# Antibody variants against a sulfur carrier protein

An aspartate on an exposed helix, with another acidic residue about a turn away on either side, marks this site on the molybdopterin synthase sulfur carrier subunit from Rhodothermales. Nearby lies a helical stretch bearing two arginines and a proline. The binder is an antibody Fv.

Target sequence: MTVRVLLFDVLRREVGASEVTAEVPDGGTGADLLDQLAEAHAPVARHRPVVRLAVNRRYVPAETPLADGDEVALITPVSGG

Starting design: VH: QVQLQESGPGLVKPSETLSLTCTVSGFIVIAFRWHWVRQAPGKGLEWLGVIYVGTEPTYNTPFTSRLTISVDTSKNQFSLKLSSVTAADTAVYYCARSFMSAFDHWGQGTLVTVSS VL: EIVLTQSPDFQSVTPKEKVTITCRASQSIRGALHWYQQKPDQSPKLLIKHASTLHSGIPSRFSGSGSGTDFTLTINSLEAEDAATYYCQQYLSLPFTFGQGTKLEIK

Predicted complex (target, then binder):
């Protein structure tokens, strides 16, 4: 399945894009999405311990299942950043 | 290039704590999810738990009171402690990386025997 | 917890035969299943991802199928080196669980 991934702040700057797409397997979660993004983008790998997910504009645990066409935002804490 | 290697004592006395370390090379430990899986002699695979840096570990239900998984980022290692062991905890212990929830890299495994 | 039940537990097989191993989940796991091969005294090896995707470097005689609760690993024209124990693993939810294993031996 394909999801849109929105990047902000340090992730946007270091990845060099405000949006990427990702392929997640059927039954895949936010944690699976982060695996793919960390493999594809070094900045995501470096910041992964402090990244939080918002799916369709709601904060969710990483273990949350994703659906095809979901909009996922990667949020870094301002104070942790 | 990628290697996971378990280390620790191969013999542990009943009621004591089993302690193992997985040394990771070829991957940065903060970037992925890390698991412990065990296999009693002649038996199947049993998932113990998972950790990634910055989160609390998740443990398989029977182990929630006895198991601690932790990460040492400075050494690129993660560890397992299992308290109050019995003969039923005798097993080969594997560390593994998951990628997209598949265990695509495994350590060689280390046999831990619980015996007086 | 999602229980995976494999069938058979053990099978004695002849080279070049087609072998089928099944894995049944206690509830729907959609396509969230992997297969592993384990030879004696070795670590498990990933064979099939996401029910049906062959992992890199795995021979094409291996295939996987299924969705929901019923999954199948097929070895099309068994080779002697395929004598091993095979495990399914679900990844829909934590805790991750494995089937009890299916041991294949060569006649």
């Amino acid at each position: 399945m394909t999801v849109r991934v929105l990047l902000f702040d340090v992730l946007r700057r270091e990845v060099g894009a405000s949006e990427v797409t990702a392929e997640v397997p059927d039954g895949g979660t936010g944690a699976d999405l982060l695996d793919q993004l960390a493999e594809a983008h070094a900045p995501v790998a470096r910041h992964r311990p402090v990244v939080r997910l918002a799916v369709n504009r709601r904060y969710v645990p990483a273990e949350t299942p994703l659906a095809d066409g979901d909009e996922v935002a990667l949020i870094t804490p301002v104070s942790g950043g | 290039q990628v290697q996971l290697q378990e280390s620790g004592p191969g013999l542990v006395k009943p009621s004591e704590t089993l302690s193992l370390t997985c040394t990771v090379s070829g991957f940065i430990v903060i970037a992925f999810r890390w698991h412990w899986v065990r296999q009693a002699p002649g038996k199947g695979l049993e998932w113990l738990g998972v950790i990634y840096v910055g989160t609390e570990p998740t443990y398989n239900t029977p182990f929630t009171s006895r198991l601690t998984i932790s990460v040492d980022t400075s050494k690129n290692q993660f560890s397992l402690k299992l308290s109050s062991v019995t003969a039923a905890d005798t097993a080969v212990y594997y560390c593994a990386r998951s990628f997209m929830s598949a265990f695509d890299h495994w350590g060689q495994g280390t046999l831990v025997t619980v015996s007086s | 917890e999602i229980v995976l039940t494999q069938s058979p537990d053990f099978q004695s097989v002849t080279p070049k035969e087609k072998v089928t191993i099944t894995c049944r989940a206690s509830q729907s796991i959609r396509g969230a299943l992997h297969w592993y091969q384990q030879k004696p005294d070795q670590s498990p090896k990933l064979l099939i991802k996401h029910a049906s995707t062959l992992h890199s470097g795995i021979p094409s005689r291996f295939s996987g199928s299924g969705s929901g609760t019923d999954f199948t690993l097929t070895i099309n024209s068994l080779e002697a080196e395929d004598a091993a124990t095979y495990y399914c693993q679900q990844y829909l939810s934590l805790p991750f669980t494995f089937g009890q294993g299916t041991k294949l031996e060569i006649k």

Every structure and outcome here is a computer prediction, and none is a measurement. Binder residues carry the prefix H: (heavy chain) or L: (light chain), while target residues, such as that aspartate, Asp35, have none. Numbering is sequential along each chain and follows no antibody scheme. Each variant is made from the running best, initially the starting design, and compared with it.

## 1. L:L94V

L:Leu94, in CDR-L3, only grazes Glu63. What happens when L:L94V shortens it?

Result: Predicted affinity is about the same, and the starting design stays. The valine has no steady target contact, which suggests a peripheral position. Elsewhere, H:Arg97 gains a salt bridge to Glu39 and L:Tyr91 loses its hydrogen bond to the Asp26 backbone.

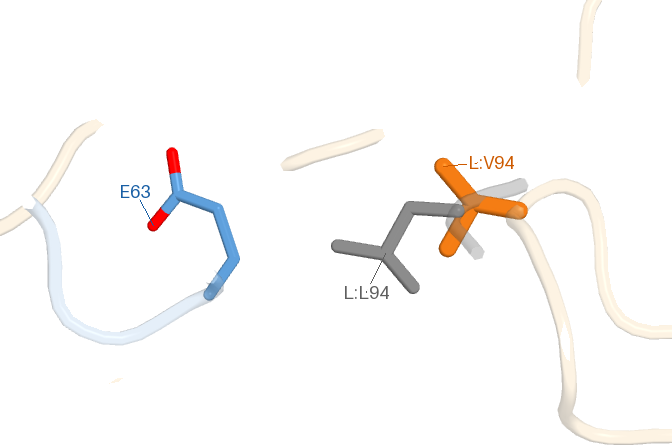
L:L94V near Glu63, with the old side chain gray, the new one orange and the target's residues blue. These views use one predicted model apiece and draw its polar contacts as dashes; some don't hold up in repeat predictions, and the text doesn't count them.

## 2. H:I30W

H:Ile30, in CDR-H1, rests against Arg46 and Pro49. How does the much larger side chain of H:I30W fare?

Result: Predicted affinity decreases, and isoleucine is retained. The model cannot place this variant reliably, so its contacts are unknown. The indole may be too bulky for this spot.

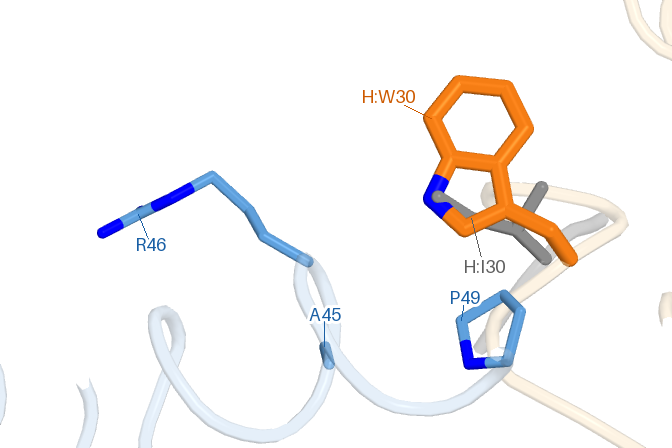
H:I30W beside Ala45, Arg46 and Pro49.

## 3. H:S98E

H:Ser98, in CDR-H3, makes only marginal contact with Asp35. What follows when H:S98E puts a longer, acidic residue there?

Result: Predicted affinity increases greatly, making this the running best. The glutamate itself still hardly reaches Asp35. Around it, H:Ile28 now meets Arg46, H:Phe32 meets Ala38, and H:Arg97 forms a salt bridge with Glu39, while H:Arg33 loses its contact with the target's Ala31 and its bridges to Asp32 and Asp35. The benefit is probably indirect, perhaps through the way the loops sit.

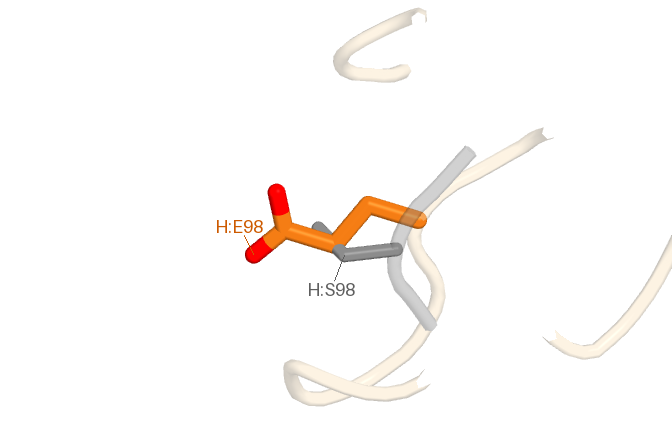
H:S98E, with no target residue close enough to be drawn.

## 4. H:R97Y

H:Arg97, in CDR-H3, now pairs with Glu39. What does H:R97Y do by trading its charge for an aromatic ring?

Result: There is a large decrease in predicted affinity, and the change is dropped. No dependable pose emerges. Tyrosine cannot form a salt bridge, so the missing charge pair is a likely cause, though the ring may also fit poorly.

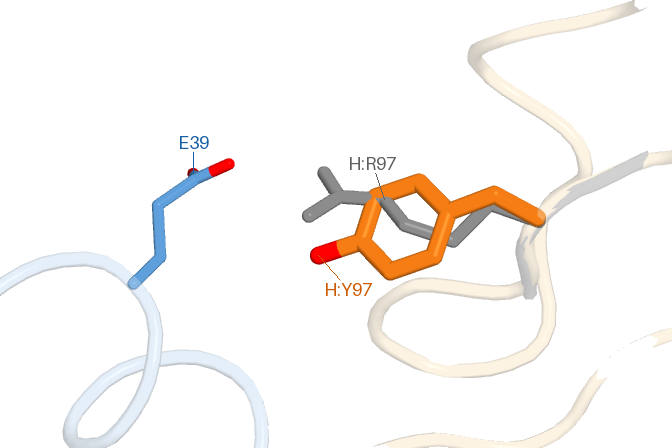
H:R97Y near Glu39, with the variant laid onto the earlier design's pose.

## 5. H:I30M

H:Ile30 still lies against Arg46 and Pro49. How does the longer, flexible side chain of H:I30M compare?

Result: Predicted affinity decreases, so the running best stands. Methionine keeps the contact with Pro49 but not with Arg46. Its extra length may be awkward to accommodate, and a flexible chain costs more to hold still.

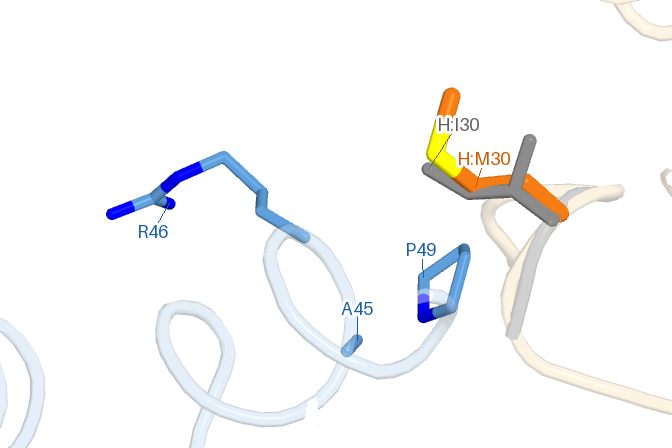
H:I30M with Ala45, Arg46 and Pro49.

## 6. H:F99L

H:Phe99, in CDR-H3, lies across Asp35, Gln36 and Glu39. What is the effect of H:F99L, which stays hydrophobic but removes the ring?

Result: Predicted affinity decreases sharply, and phenylalanine stays. The binder's placement becomes uncertain. A broad, flat ring plausibly covers this helix face in a way that leucine cannot.

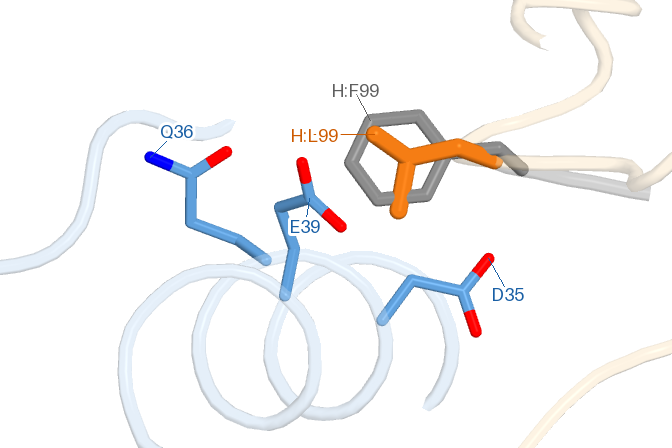
H:F99L facing Asp35, Gln36 and Glu39.

## 7. H:Y52F

H:Tyr52, in CDR-H2, just brushes Arg48 and Pro49. What happens when H:Y52F removes its hydroxyl?

Result: Predicted affinity increases, and the change is carried forward alongside H:S98E. The ring now packs against both residues, and H:Ser101 gains a backbone hydrogen bond to Asp32. With no hydroxyl needing water or a polar partner, the ring can probably settle closer to the proline and the arginine's carbon chain.

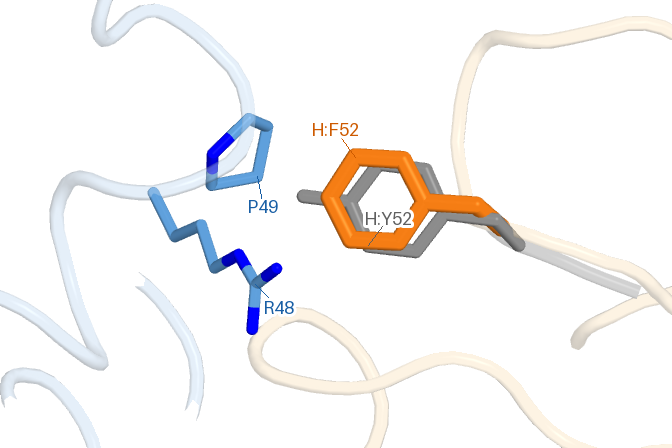
H:Y52F next to Arg48 and Pro49.

## 8. H:I30N

H:Ile30 offers Arg46 and Pro49 a nonpolar surface. How does H:I30N, polar but similar in size, perform?

Result: Predicted affinity holds roughly level, and the change is not kept. Asparagine contacts only Pro49, and the backbone hydrogen bond from H:Ser101 to Asp32 is lost. Since methionine also loses Arg46, that contact alone does not explain the ranking. Size fits better, as both longer replacements fare worse and this compact one is tolerated.

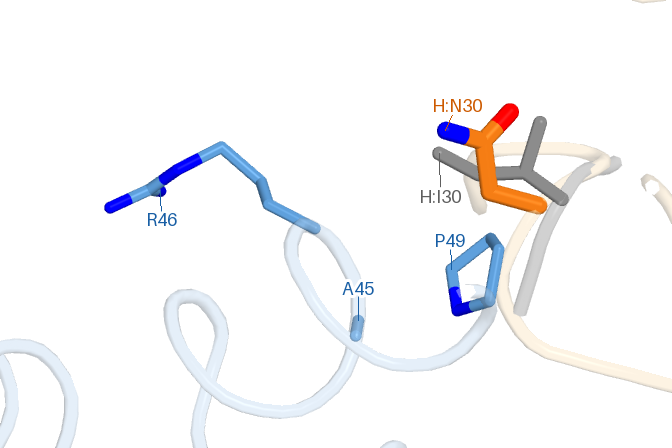
H:I30N alongside Ala45, Arg46 and Pro49.

## 9. H:E98R

H:Glu98 is at the very edge of contact with Asp35. What comes of reversing its charge with H:E98R?

Result: An increase in predicted affinity makes this the running best. Arginine also scarcely touches Asp35, but H:Arg33 regains its salt bridge to Asp32 and H:Met100 gains contact with Gln36. Both charges improve on serine, so a long side chain may help shape the loop. A positive one may additionally suit the acidic helix nearby, though direct contacts establish neither idea.

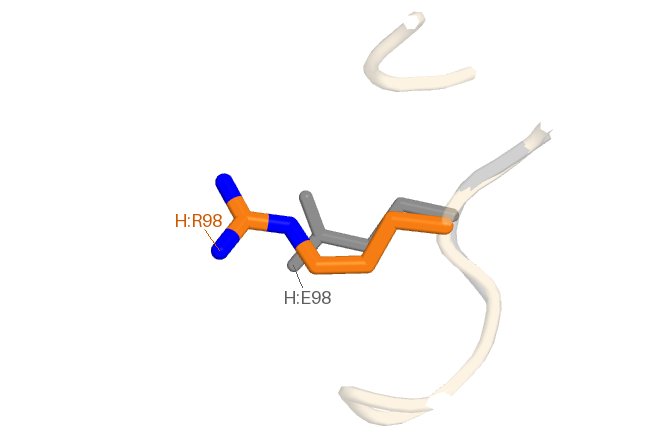
H:E98R, with no target residue near enough to appear.

## 10. H:F27Y

H:Phe27, in CDR-H1, leans on Glu39. What does adding a hydroxyl through H:F27Y do?

Result: Predicted affinity barely moves, and phenylalanine remains. Tyrosine keeps the packing and adds a hydrogen bond to Glu39, while H:Arg33 loses its bridge to Asp32. The gain and loss may offset each other.

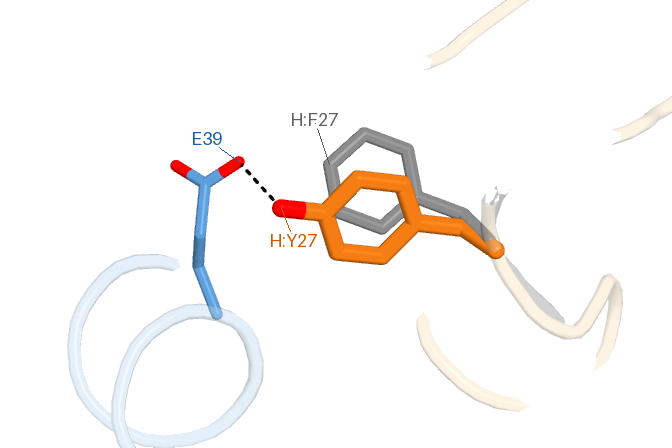
H:F27Y beside Glu39.

## 11. H:I28D

H:Ile28, in CDR-H1, sits against Ala45 and Arg46. How does the design respond when H:I28D places an acid there?

Result: Predicted affinity is essentially unchanged, so the running best stays. Aspartate gives up the packing and only skims Arg46, forming no salt bridge. Either that packing contributes little, or a loose attraction to the arginine makes up for it.

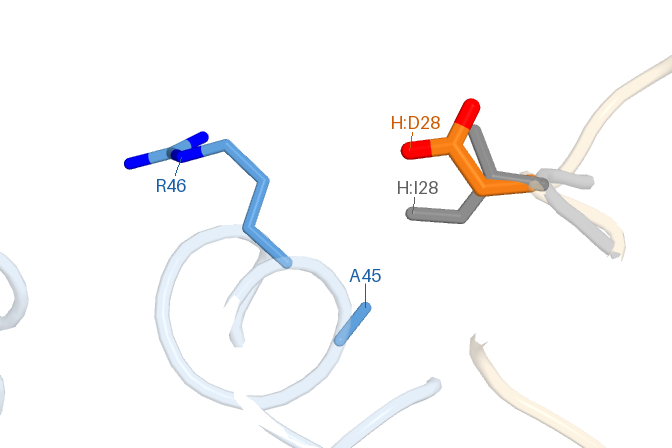
H:I28D near Ala45 and Arg46.

## 12. H:A31Y

H:Ala31, in CDR-H1, touches Ala45 and makes a backbone hydrogen bond to Arg48. What happens when H:A31Y enlarges it?

Result: Predicted affinity decreases steeply, and alanine is kept. The prediction settles on no trustworthy pose. With the backbone this close to the target, there is probably room for a methyl group but not for a ring.

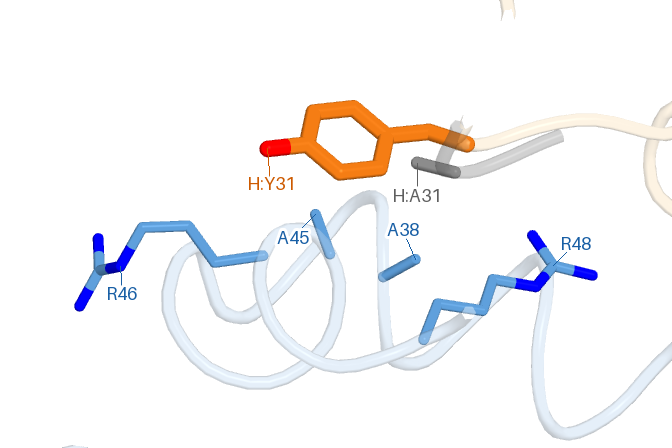
H:A31Y among Ala38, Ala45, Arg46 and Arg48.

## 13. H:F32Y

H:Phe32, in CDR-H1, contacts Asp35, Ala38 and Glu39. What difference does the hydroxyl of H:F32Y make?

Result: Predicted affinity stays about level, and the change is left behind. Tyrosine still rests on Asp35 and Ala38, but a hydrogen bond to the Glu39 backbone replaces the packing on that residue. This looks like an even trade, perhaps because the hydroxyl must give up water to make the bond.

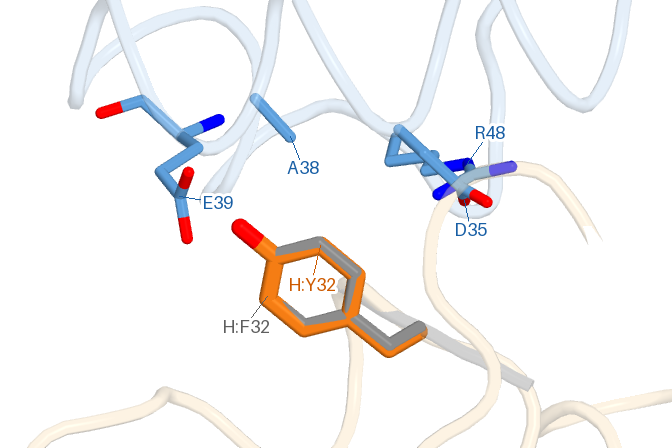
H:F32Y with Asp35, Ala38, Glu39 and Arg48.

## 14. H:R33E

H:Arg33, in CDR-H1, forms salt bridges with Asp32 and Asp35 but also lies near the like charge of Arg48. How does the reversal H:R33E play out?

Result: A large decrease in predicted affinity leaves the running best in place. The binder shifts, and the glutamate lands against Pro77 and Val78, hydrogen bonding to the Val78 backbone. H:Val53 loses Pro49, H:Met100 loses Gln36, and H:Ser101 loses its backbone bond to Asp32. Repulsion from the two aspartates likely outweighs any attraction to Arg48.

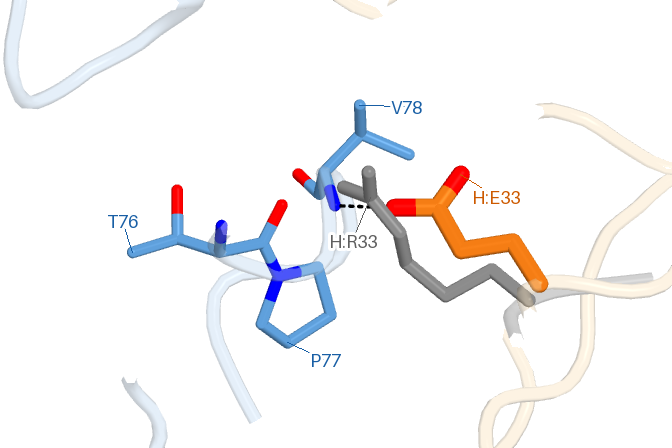
H:R33E near Thr76, Pro77 and Val78, with the old binder laid onto the new pose.

## 15. H:V53I

H:Val53, in CDR-H2, rests on Pro49. What does one more carbon, from H:V53I, do?

Result: No clear difference in predicted affinity appears, and valine stays. Isoleucine makes the same contact with Pro49, and its extra carbon apparently finds nothing more to cover.

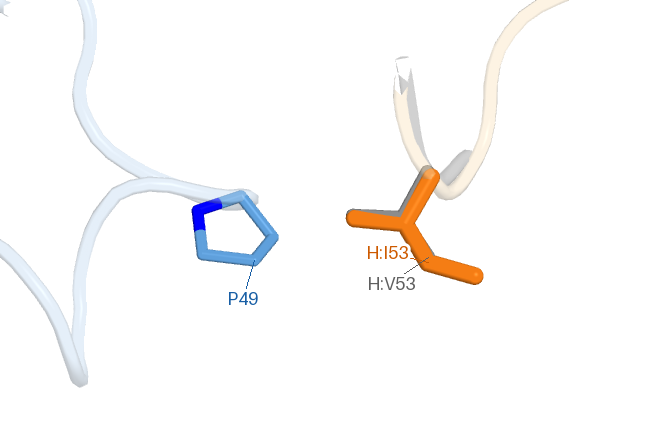
H:V53I beside Pro49.

## 16. H:S101Y

H:Ser101, in CDR-H3, hydrogen bonds to Asp32 through both backbone and side chain. What follows when H:S101Y moves the hydroxyl to the end of a ring?

Result: Predicted affinity decreases greatly, and serine is retained. Tyrosine hydrogen bonds to Thr29 and lies against the target's Ala31 and Asp32, but both hydrogen bonds to Asp32 are gone. H:Arg33 also loses both salt bridges, and H:Met100 loses Gln36. The ring seems to disrupt a polar network worth more than its new contacts.

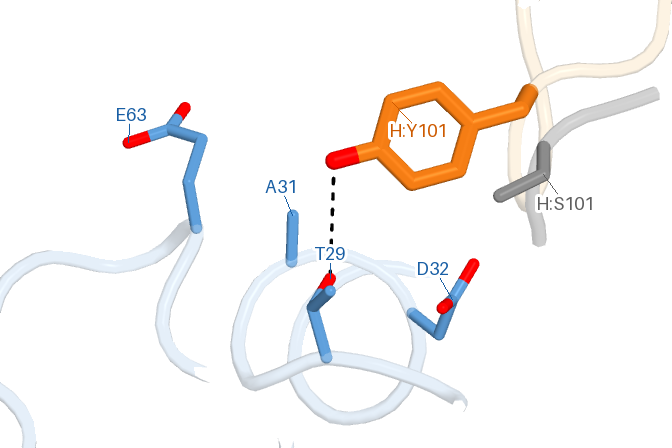
H:S101Y with the target's Thr29, Ala31, Asp32 and Glu63.

## 17. H:F99N

H:Phe99 covers Asp35, Gln36 and Glu39, all polar residues. How does the small amide of H:F99N fare among them?

Result: Predicted affinity decreases by a wide margin, and the change is discarded. Asparagine finds no lasting contact and the binder moves, with Asp32 losing both its salt bridge to H:Arg33 and its bond to the H:Ser101 backbone. As with leucine, the likely problem is the loss of the ring's broad surface.

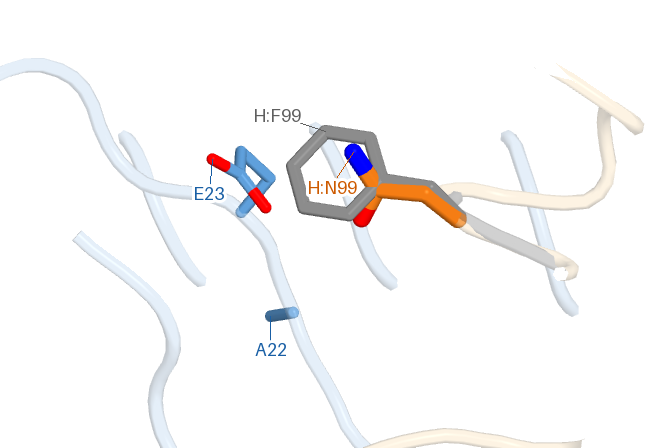
H:F99N near Ala22 and Glu23, with the old binder laid onto the new pose.

## The best design

Variant 9 ranks best overall. It differs from the start by H:Y52F and H:S98R, its predicted affinity is far higher, and its interface is modelled with confidence.

Final design: VH: QVQLQESGPGLVKPSETLSLTCTVSGFIVIAFRWHWVRQAPGKGLEWLGVIFVGTEPTYNTPFTSRLTISVDTSKNQFSLKLSSVTAADTAVYYCARRFMSAFDHWGQGTLVTVSS VL: EIVLTQSPDFQSVTPKEKVTITCRASQSIRGALHWYQQKPDQSPKLLIKHASTLHSGIPSRFSGSGSGTDFTLTINSLEAEDAATYYCQQYLSLPFTFGQGTKLEIK

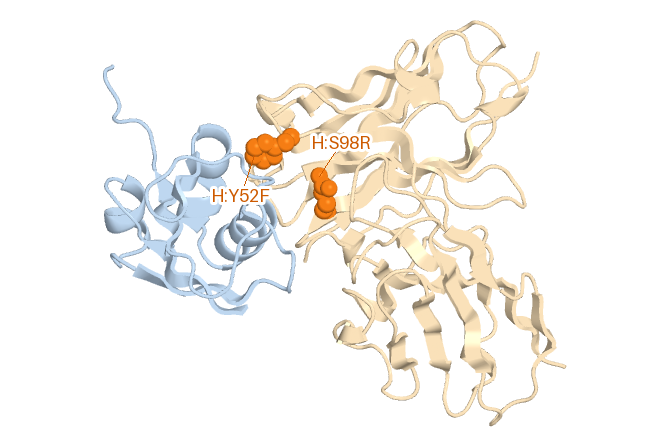
The whole final complex, with the target pale blue, the binder pale orange and the side chains changed by H:Y52F and H:S98R as orange spheres.

## What this target wants from a binder

The predictions favor a heavy chain that spans two neighbouring patches, with the light chain adding only H-adjacent support from L:His50 on Pro25. On the acidic helix, they favor positive charges and close hydrogen bonds: H:Arg33 for Asp32 and Asp35, H:Arg97 for Glu39, and the small H:Ser101 for Asp32. Polar as it is, this helix also takes aromatic packing, notably from H:Phe99. Either phenylalanine or tyrosine serves at H:27 and H:32.

Along the stretch from Ala45 to Pro49, the predictions favor a close fit: alanine at H:31, a compact residue at H:30, phenylalanine over tyrosine at H:52, and valine or isoleucine at H:53. At H:98, which has little direct contact, they favor a long side chain, with arginine the best of those tried.

They disfavor bulky rings at H:30, H:31 and H:101, removal of the ring at H:99, an acid at H:33 and tyrosine in place of H:Arg97. Extra hydrogen bonds to Glu39 bring no clear predicted gain.